# A helical minibinder against a Flammeovirga STAS/SEC14 domain-containing protein

The starting design is an 86-residue minibinder that lies against a largely helical surface of a STAS/SEC14 domain-containing protein from Flammeovirga. Every structure and outcome described here comes from computation, and none from measurement.

Target sequence, possibly a single domain of the protein: MYSQKLSEGSCYSILWDNQLEILKVIFQLDSQIIKNDFKKNFVSQIETIASKKPKKVIIDNNQQQHEIIQDLQWWMNVQYAEVFHNAKTQKLAWIVSNDFLQKYLLYNMITPEQLEGLLKTHYFSKEFDAIEWLKL

Starting binder: SFVDILMKMIAKILPPGALDGITSQENKEKFVEEYKEQNDKDADEIADVKERLKKEGASKEERRKKIAEVQKAQLERLMELAKKYA

A model of the two together, with the target as the first chain:
């Protein structure tokens, strides 16, 4: 996957694959917690997505371990729903770990099912499978 | 519309039928607008509570339990908001 870094914040980076036209959000492993600043940095992520207007998106949560991100997942998903609606995004692939899936069940956190009706969504454990699904 | 999409998302985290009383387009738009403001405030509340608990030396388990209580209260407030526009 060819990557151009479009932006980065304290807890994420955004990459663009010119050939496949896929935008990828990678939530980074970081032991430092960015409290109220997380919302400001997340707004910057949303602005990047709004500017790029991607049709195909990967959100890579596989390395995400920050409690504040997990607790704010619903707020983030509301922001994602609006930005993806306005961008006319067609497909969203989530790359998740077993730990994230377990917390989803426990916290009733937003998932592809909660974005259903907006765009096509699916879970994957491996990026290769996500990319192959996005190509369909 | 985005109003319809957000209503469907919210309906999935509420008891079945919780939004059925919000029938007019005007009330749906008002509900969604007030919900977006409340959702931002709820996110700020979570961040503030988590910061405070860490400064007090709360364990990871204690933080999770308190956050769940806060989120339950936030859900109850959302149900009251839905009743307001029913």
């Amino acid at each position: 996957m060819y990557s151009q870094k479009l932006s980065e914040g304290s807890c994420y980076s955004i990459l663009w694959d010119n050939q496949l036209e896929i935008l990828k959000v990678i939530f980074q492993l970081d032991s430092q917690i960015i409290k109220n600043d997380f919302k400001k940095n997340f707004v910057s992520q949303i602005e990047t997505i709004a500017s790029k207007k991607p049709k195909k998106v990967i959100i890579d949560n596989n390395q995400q371990q920050h409690e504040i991100i997990q607790d704010l997942q619903w707020w983030m998903n509301v922001q994602y729903a609006e930005v993806f609606h306005n961008a006319k995004t067609q497909k969203l692939a989530w790359i998740v770990s077993n730990d994230f899936l377990q917390k989803y069940l426990l916290y009733n956190m937003i998932t592809p099912e909660q974005l259903e009706g907006l765009l096509k969504t699916h879970y994957f454990s491996k990026e290769f499978d996500a990319i192959e699904w996005l190509k369909l | 519309s985005f109003v319809d999409i957000l209503m469907k998302m919210i309906a999935k985290i509420l008891p079945p039928g919780a939004l059925d009383g919000i029938t007019s387009q005007e009330n749906k738009e008002k509900f969604v607008e007030e919900y977006k403001e409340q959702n931002d405030k709820d996110a700020d509340e979570i961040a503030d509570v988590k910061e405070r608990l860490k400064k007090e030396g709360a364990s990871k388990e204690e933080r999770r339990k308190k956050i769940a209580e806060v989120q339950k209260a936030q859900l109850e407030r959302l149900m009251e908001l839905a009743k307001k526009y029913a």

The binder's first helix lays Phe2, Ile5, Leu6, Met9 and Ile13 across a patch that includes target Trp74, Val78, Ala81 and His85. Its second helix covers target Leu72 and Trp75 and forms salt bridges from Lys36 to target Glu82, Asp44 to target Lys39, and Lys50 to target Glu67 and Asp71. On the third helix, Arg63 also pairs with target Glu67. All mutations are in the binder, and the starting design is the current lead until a candidate improves on it.

1. With arginine in place of Lys36, computed binding goes down sharply. Both side chains reach from the second helix to form a salt bridge with target Glu82. Elsewhere, binder Met9 loses contact with target Leu115, but the contacts do not readily explain so large a drop.

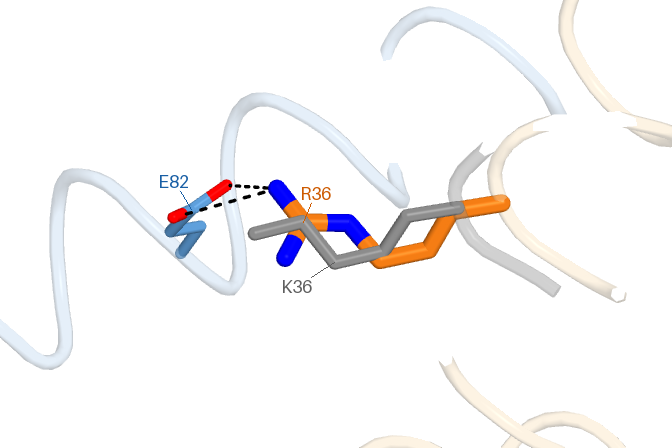
Arginine (orange) in place of binder Lys36 (gray), with target Glu82 in blue. Throughout, dashed lines are the polar contacts of just the one model drawn; a bond that most other predictions lack is treated as absent in the text.

2. Tryptophan goes in place of Arg64 on the third helix, and computed binding falls a long way. The arginine sits near the like charge of target Lys103, whereas tryptophan finds no lasting partner. Relieving that repulsion might be expected to help, so the cause of the loss is unclear.

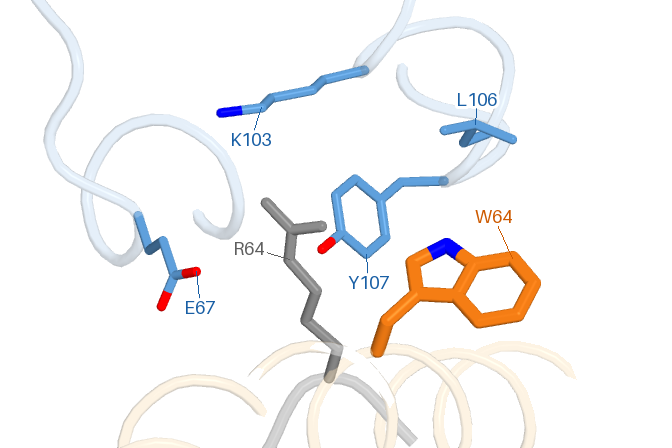
Tryptophan in place of Arg64, with target Glu67, Lys103, Leu106 and Tyr107.

3. Leucine in place of Ile46 sends computed binding steeply down. Isoleucine rests against target Leu72 from the second helix, while leucine only grazes target Asp71. Binder Lys50 loses its packing and Arg63 its salt bridge, although new bridges form elsewhere. Since the two side chains are isomers, shape probably matters here as well as hydrophobicity.

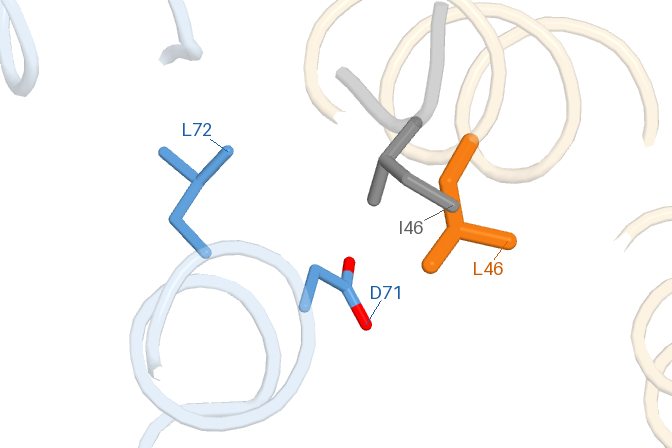
Leucine in place of Ile46, with target Asp71 and Leu72.

4. This candidate has leucine in place of Ala43, valine in place of Ala47 and alanine in place of Arg64. Computed binding goes down markedly. On the second helix, Leu43 adds target Leu72 to its contacts, and Val47 meets target Lys35. Ala64 has no stable partner. Binder Ile46 shifts from target Leu72 to Asp71, and binder Tyr35 stops packing against target Trp74. Crowding near Leu72 of the target is plausible, but no single mutation can be blamed.

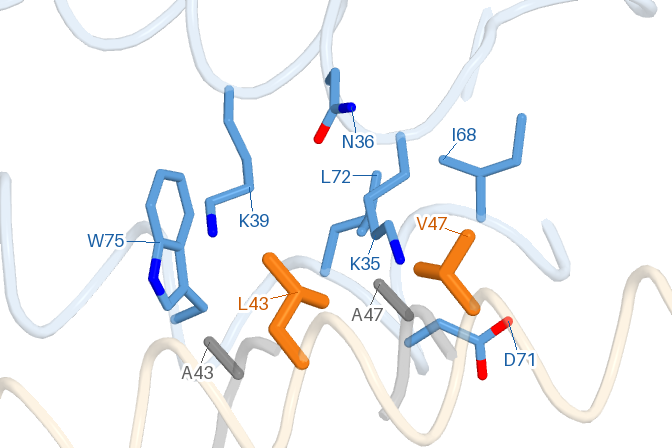
Leucine in place of Ala43 and valine in place of Ala47, with target residues including Lys35, Lys39, Leu72 and Trp75.

5. When asparagine stands in place of Asp44, computed binding goes far down. The aspartate pairs with target Lys39, and the mutant binder cannot be placed on the target with confidence. Asparagine is similar in size but neutral, which suggests that this charge anchors the second helix.

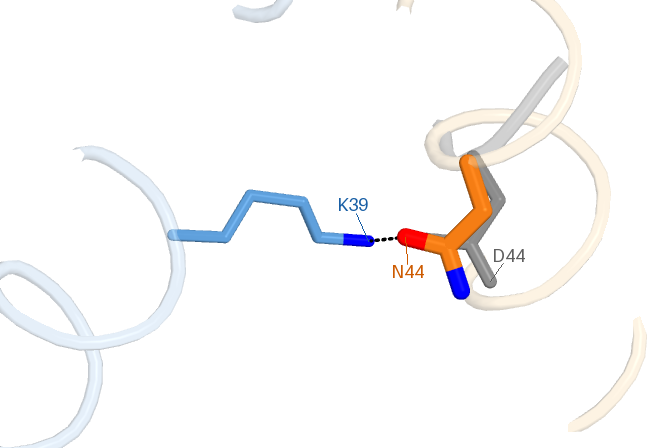
Asparagine in place of Asp44, with target Lys39.

6. Arginine in place of Lys50, aspartate in place of Glu51 and valine in place of Ala82 come together, and computed binding goes up. On the second helix, Arg50 keeps lysine's packing against target Glu67 and Ile68 and its bridge to target Asp71. It gives up the other bridge and hydrogen-bonds to the backbone of target Ile33. Where Glu51 only brushes target Lys35, the shorter Asp51 lies against target Ile34 and Lys35 and bonds to the latter's backbone. Position 82, on the third helix, has no regular contact before or after. The backbone bonds may explain the gain, though the mutations are not tested separately. This candidate becomes the current lead, carrying all three forward.

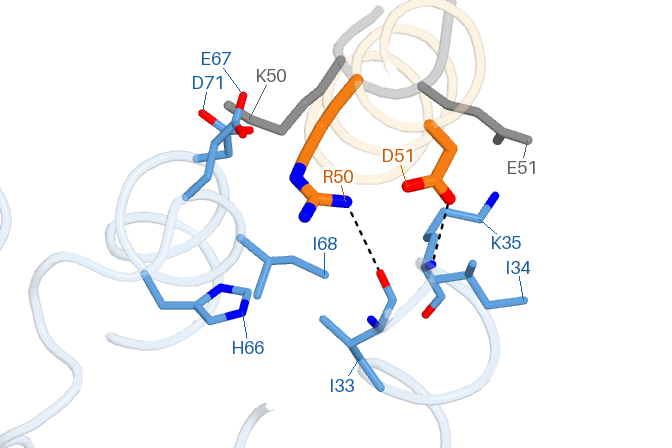
Arginine in place of Lys50 and aspartate in place of Glu51, with target residues including Ile33, Ile34, Lys35 and Asp71.

7. Lysine in place of Ile13, on the first helix, leaves computed binding about level. Both residues lean on target Trp74, lysine presumably through the hydrocarbon part of its side chain. Binder Arg50 loses contact with target Ile68, and the current lead stands.

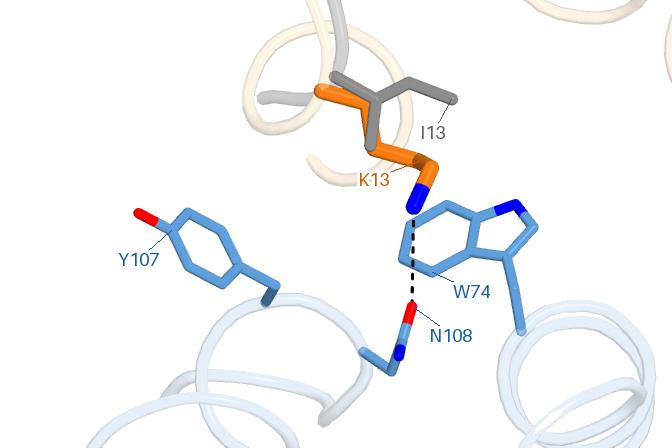
Lysine in place of Ile13, with target Trp74, Tyr107 and Asn108.

8. With threonine in place of Ser1, computed binding hardly moves. Either residue at this end of the chain only skims target His85, so the added methyl group appears to have little to act on.

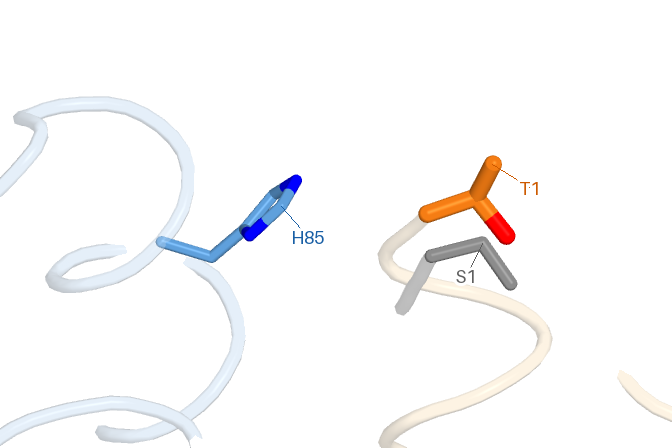
Threonine in place of Ser1, with target His85.

9. The next candidate carries isoleucine in place of Asp51, and computed binding holds roughly steady. Isoleucine still touches target Lys35, but the backbone hydrogen bond and the contact with target Ile34 disappear. Those interactions therefore seem dispensable, although the current lead keeps its aspartate.

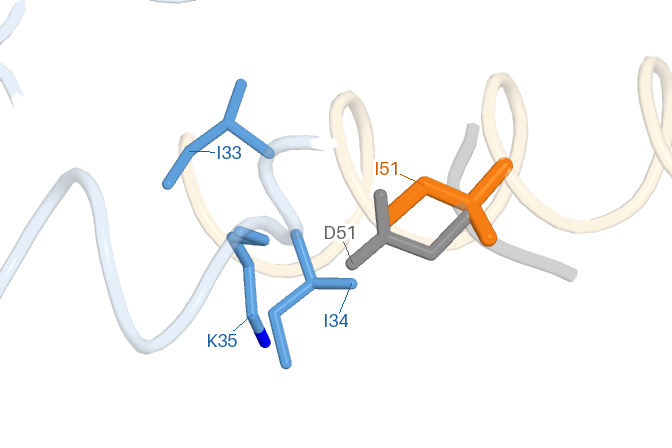
Isoleucine in place of Asp51, with target Ile33, Ile34 and Lys35.

10. Arginine in place of Lys8 makes little difference to computed binding. In the current lead this first-helix lysine forms a salt bridge with target Glu116, whereas arginine merely brushes target Leu115 and Glu116. The bridge is probably worth little, as is common where water competes for the charges.

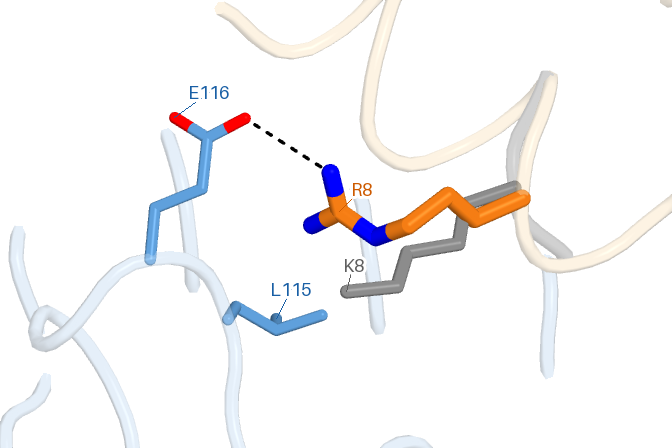
Arginine in place of Lys8, with target Leu115 and Glu116.

11. One helical turn along, histidine goes in place of Lys12, and computed binding stays much the same. A glancing contact with target Thr111 gives way to packing against target Gln114, with no evident benefit.

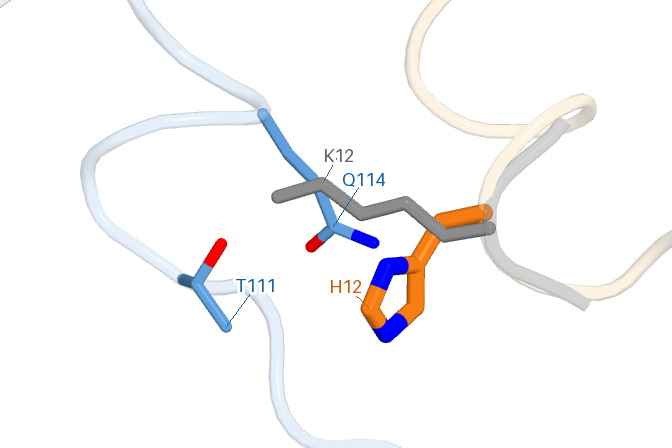
Histidine in place of Lys12, with target Thr111 and Gln114.

12. With leucine in place of Ala47, computed binding goes up. Alanine reaches only target Lys35 from the second helix, while leucine also meets target Lys39, Ile68 and Leu72. It likely fills a space lined by two hydrophobic residues and the hydrocarbon stems of two lysines. Valine in candidate 4 lacks this reach, though its neighbours differ. Meanwhile, target Asp71 switches its salt bridge from binder Arg50 to binder Arg64. Leu47 joins the current lead.

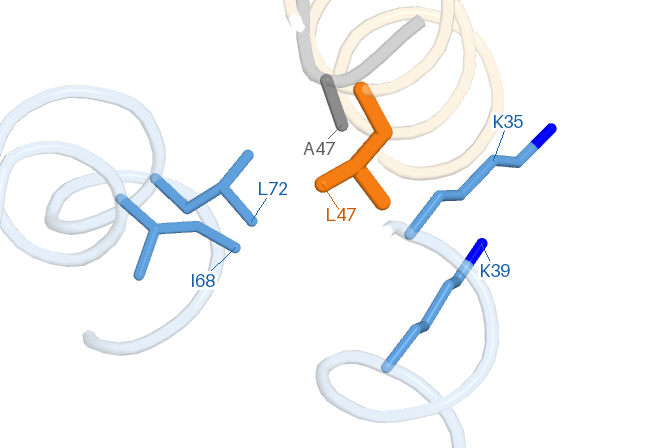
Leucine in place of Ala47, with target Lys35, Lys39, Ile68 and Leu72.

13. Glutamine in place of Lys12 leaves computed binding essentially unchanged. The lysine has no consistent partner in the current lead, while glutamine lies against target Gln114 and hydrogen-bonds to it. As with histidine, engaging this residue seems to add little, and the lysine stays.

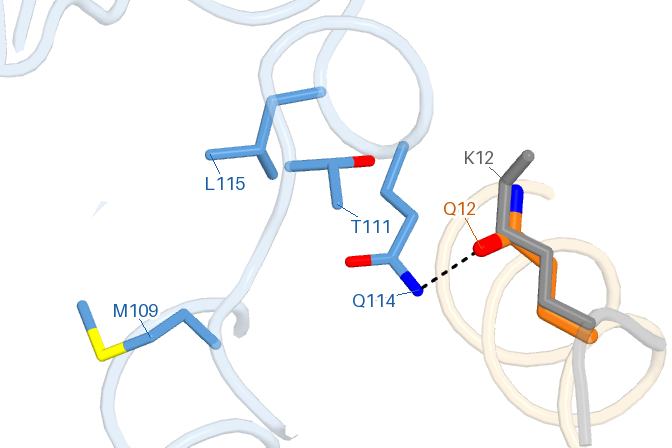
Glutamine in place of Lys12, with target Met109, Thr111, Gln114 and Leu115.

14. This candidate puts proline in place of Asp40, asparagine in place of Asp44 and asparagine in place of Arg50. Computed binding drops heavily, and no reliable bound arrangement emerges. In the current lead both aspartates pair with target Lys39, Asp40 also bonds to target Trp75, and Arg50 reaches target Ile33 and Ile68. Proline may also distort the second helix. The effects cannot be separated, though Asn44 alone causes a similar collapse in candidate 5.

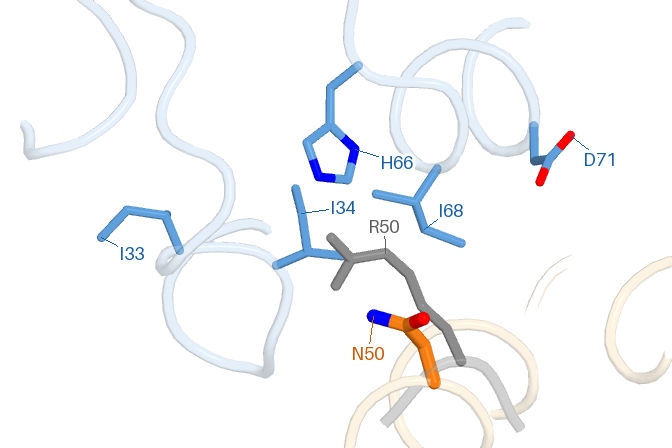
Asparagine in place of Arg50, with target Ile33, Ile34, His66, Ile68 and Asp71.

15. Phenylalanine in place of Asn39, asparagine in place of Asp51 and glutamate in place of Lys60 together bring computed binding down. Phe39 turns light second-helix contacts into packing against target Trp75 and Val78. Asn51 loosens its hold on target Lys35, however, and on the third helix Glu60 loses a faint contact with target Glu67. The bridge from binder Arg64 to target Asp71 also disappears. Added negative charge near these acidic residues may contribute, but no mutation is isolated.

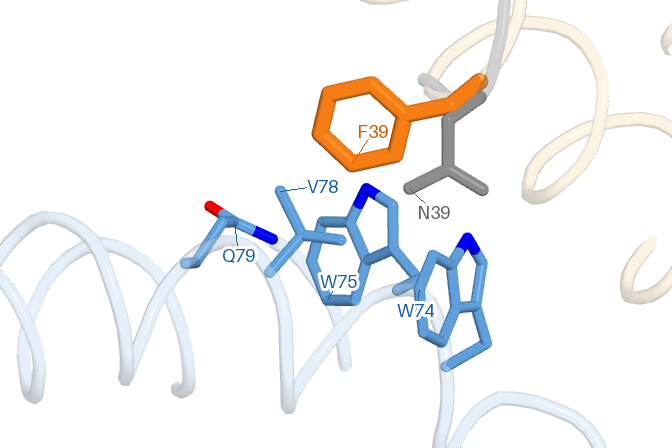
Phenylalanine in place of binder Asn39, with target Trp74, Trp75, Val78 and Gln79.

16. When leucine stands in place of Ile10, computed binding remains about where it is. Leucine reaches from the first helix to rest on target Trp74, which isoleucine scarcely meets. Binder Met9 and Ile13 may already cover that ring well enough.

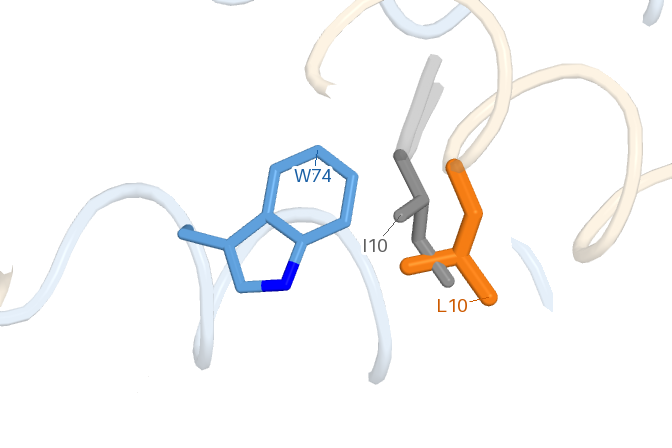
Leucine in place of Ile10, with target Trp74.

17. Alanine in place of Lys8 produces no clear change in computed binding. A now marginal contact with target Glu116 vanishes, as does the one between binder Met9 and target Asn77. Together with candidate 10, this suggests that the lysine contributes little.

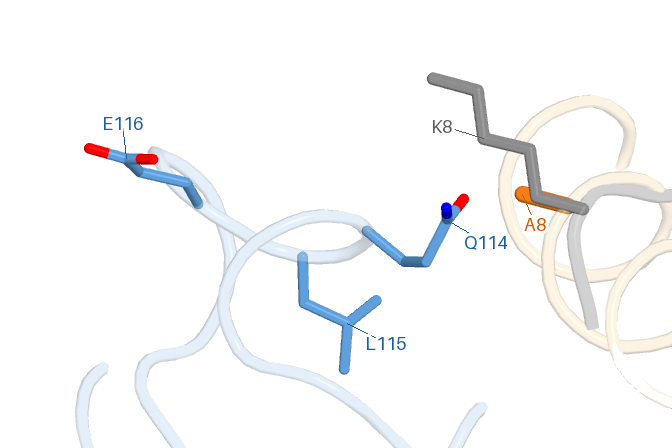
Alanine in place of Lys8, with target Gln114, Leu115 and Glu116.

The best design overall is candidate 12, whose computed binding is up on the starting design. It has leucine in place of Ala47, arginine in place of Lys50, aspartate in place of Glu51 and valine in place of Ala82.

Final binder: SFVDILMKMIAKILPPGALDGITSQENKEKFVEEYKEQNDKDADEILDVRDRLKKEGASKEERRKKIAEVQKAQLERLMELVKKYA

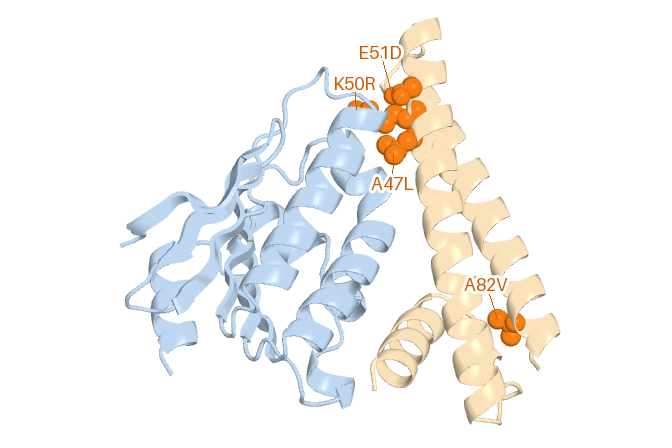
The final complex, with the target pale blue, the binder pale orange and the side chains that differ from the start as orange spheres.

For this target, the predictions favor a second helix that combines well-fitted hydrophobic side chains with specific charges. Binder Ile46 and Leu47 cover the area around target Leu72, while acidic residues at binder positions 40 and 44 hold target Lys39, with the clearest evidence for Asp44. Arg50, which reaches the backbone of target Ile33, is favored as part of a group of mutations. Binder Lys36 pairs with target Glu82, and binder Arg63 and Arg64 with target Glu67 and Asp71. The first helix supplies a hydrophobic face for target Trp74, Val78 and Ala81, and the single mutations tried at binder positions 1, 8, 10, 12, 13 and 51 make little difference.

The predictions disfavor neutralizing binder Asp44 or putting tryptophan in place of Arg64. They also warn against assuming that similar side chains are interchangeable, since arginine in place of Lys36 and leucine in place of Ile46 each carry a large cost in computed binding.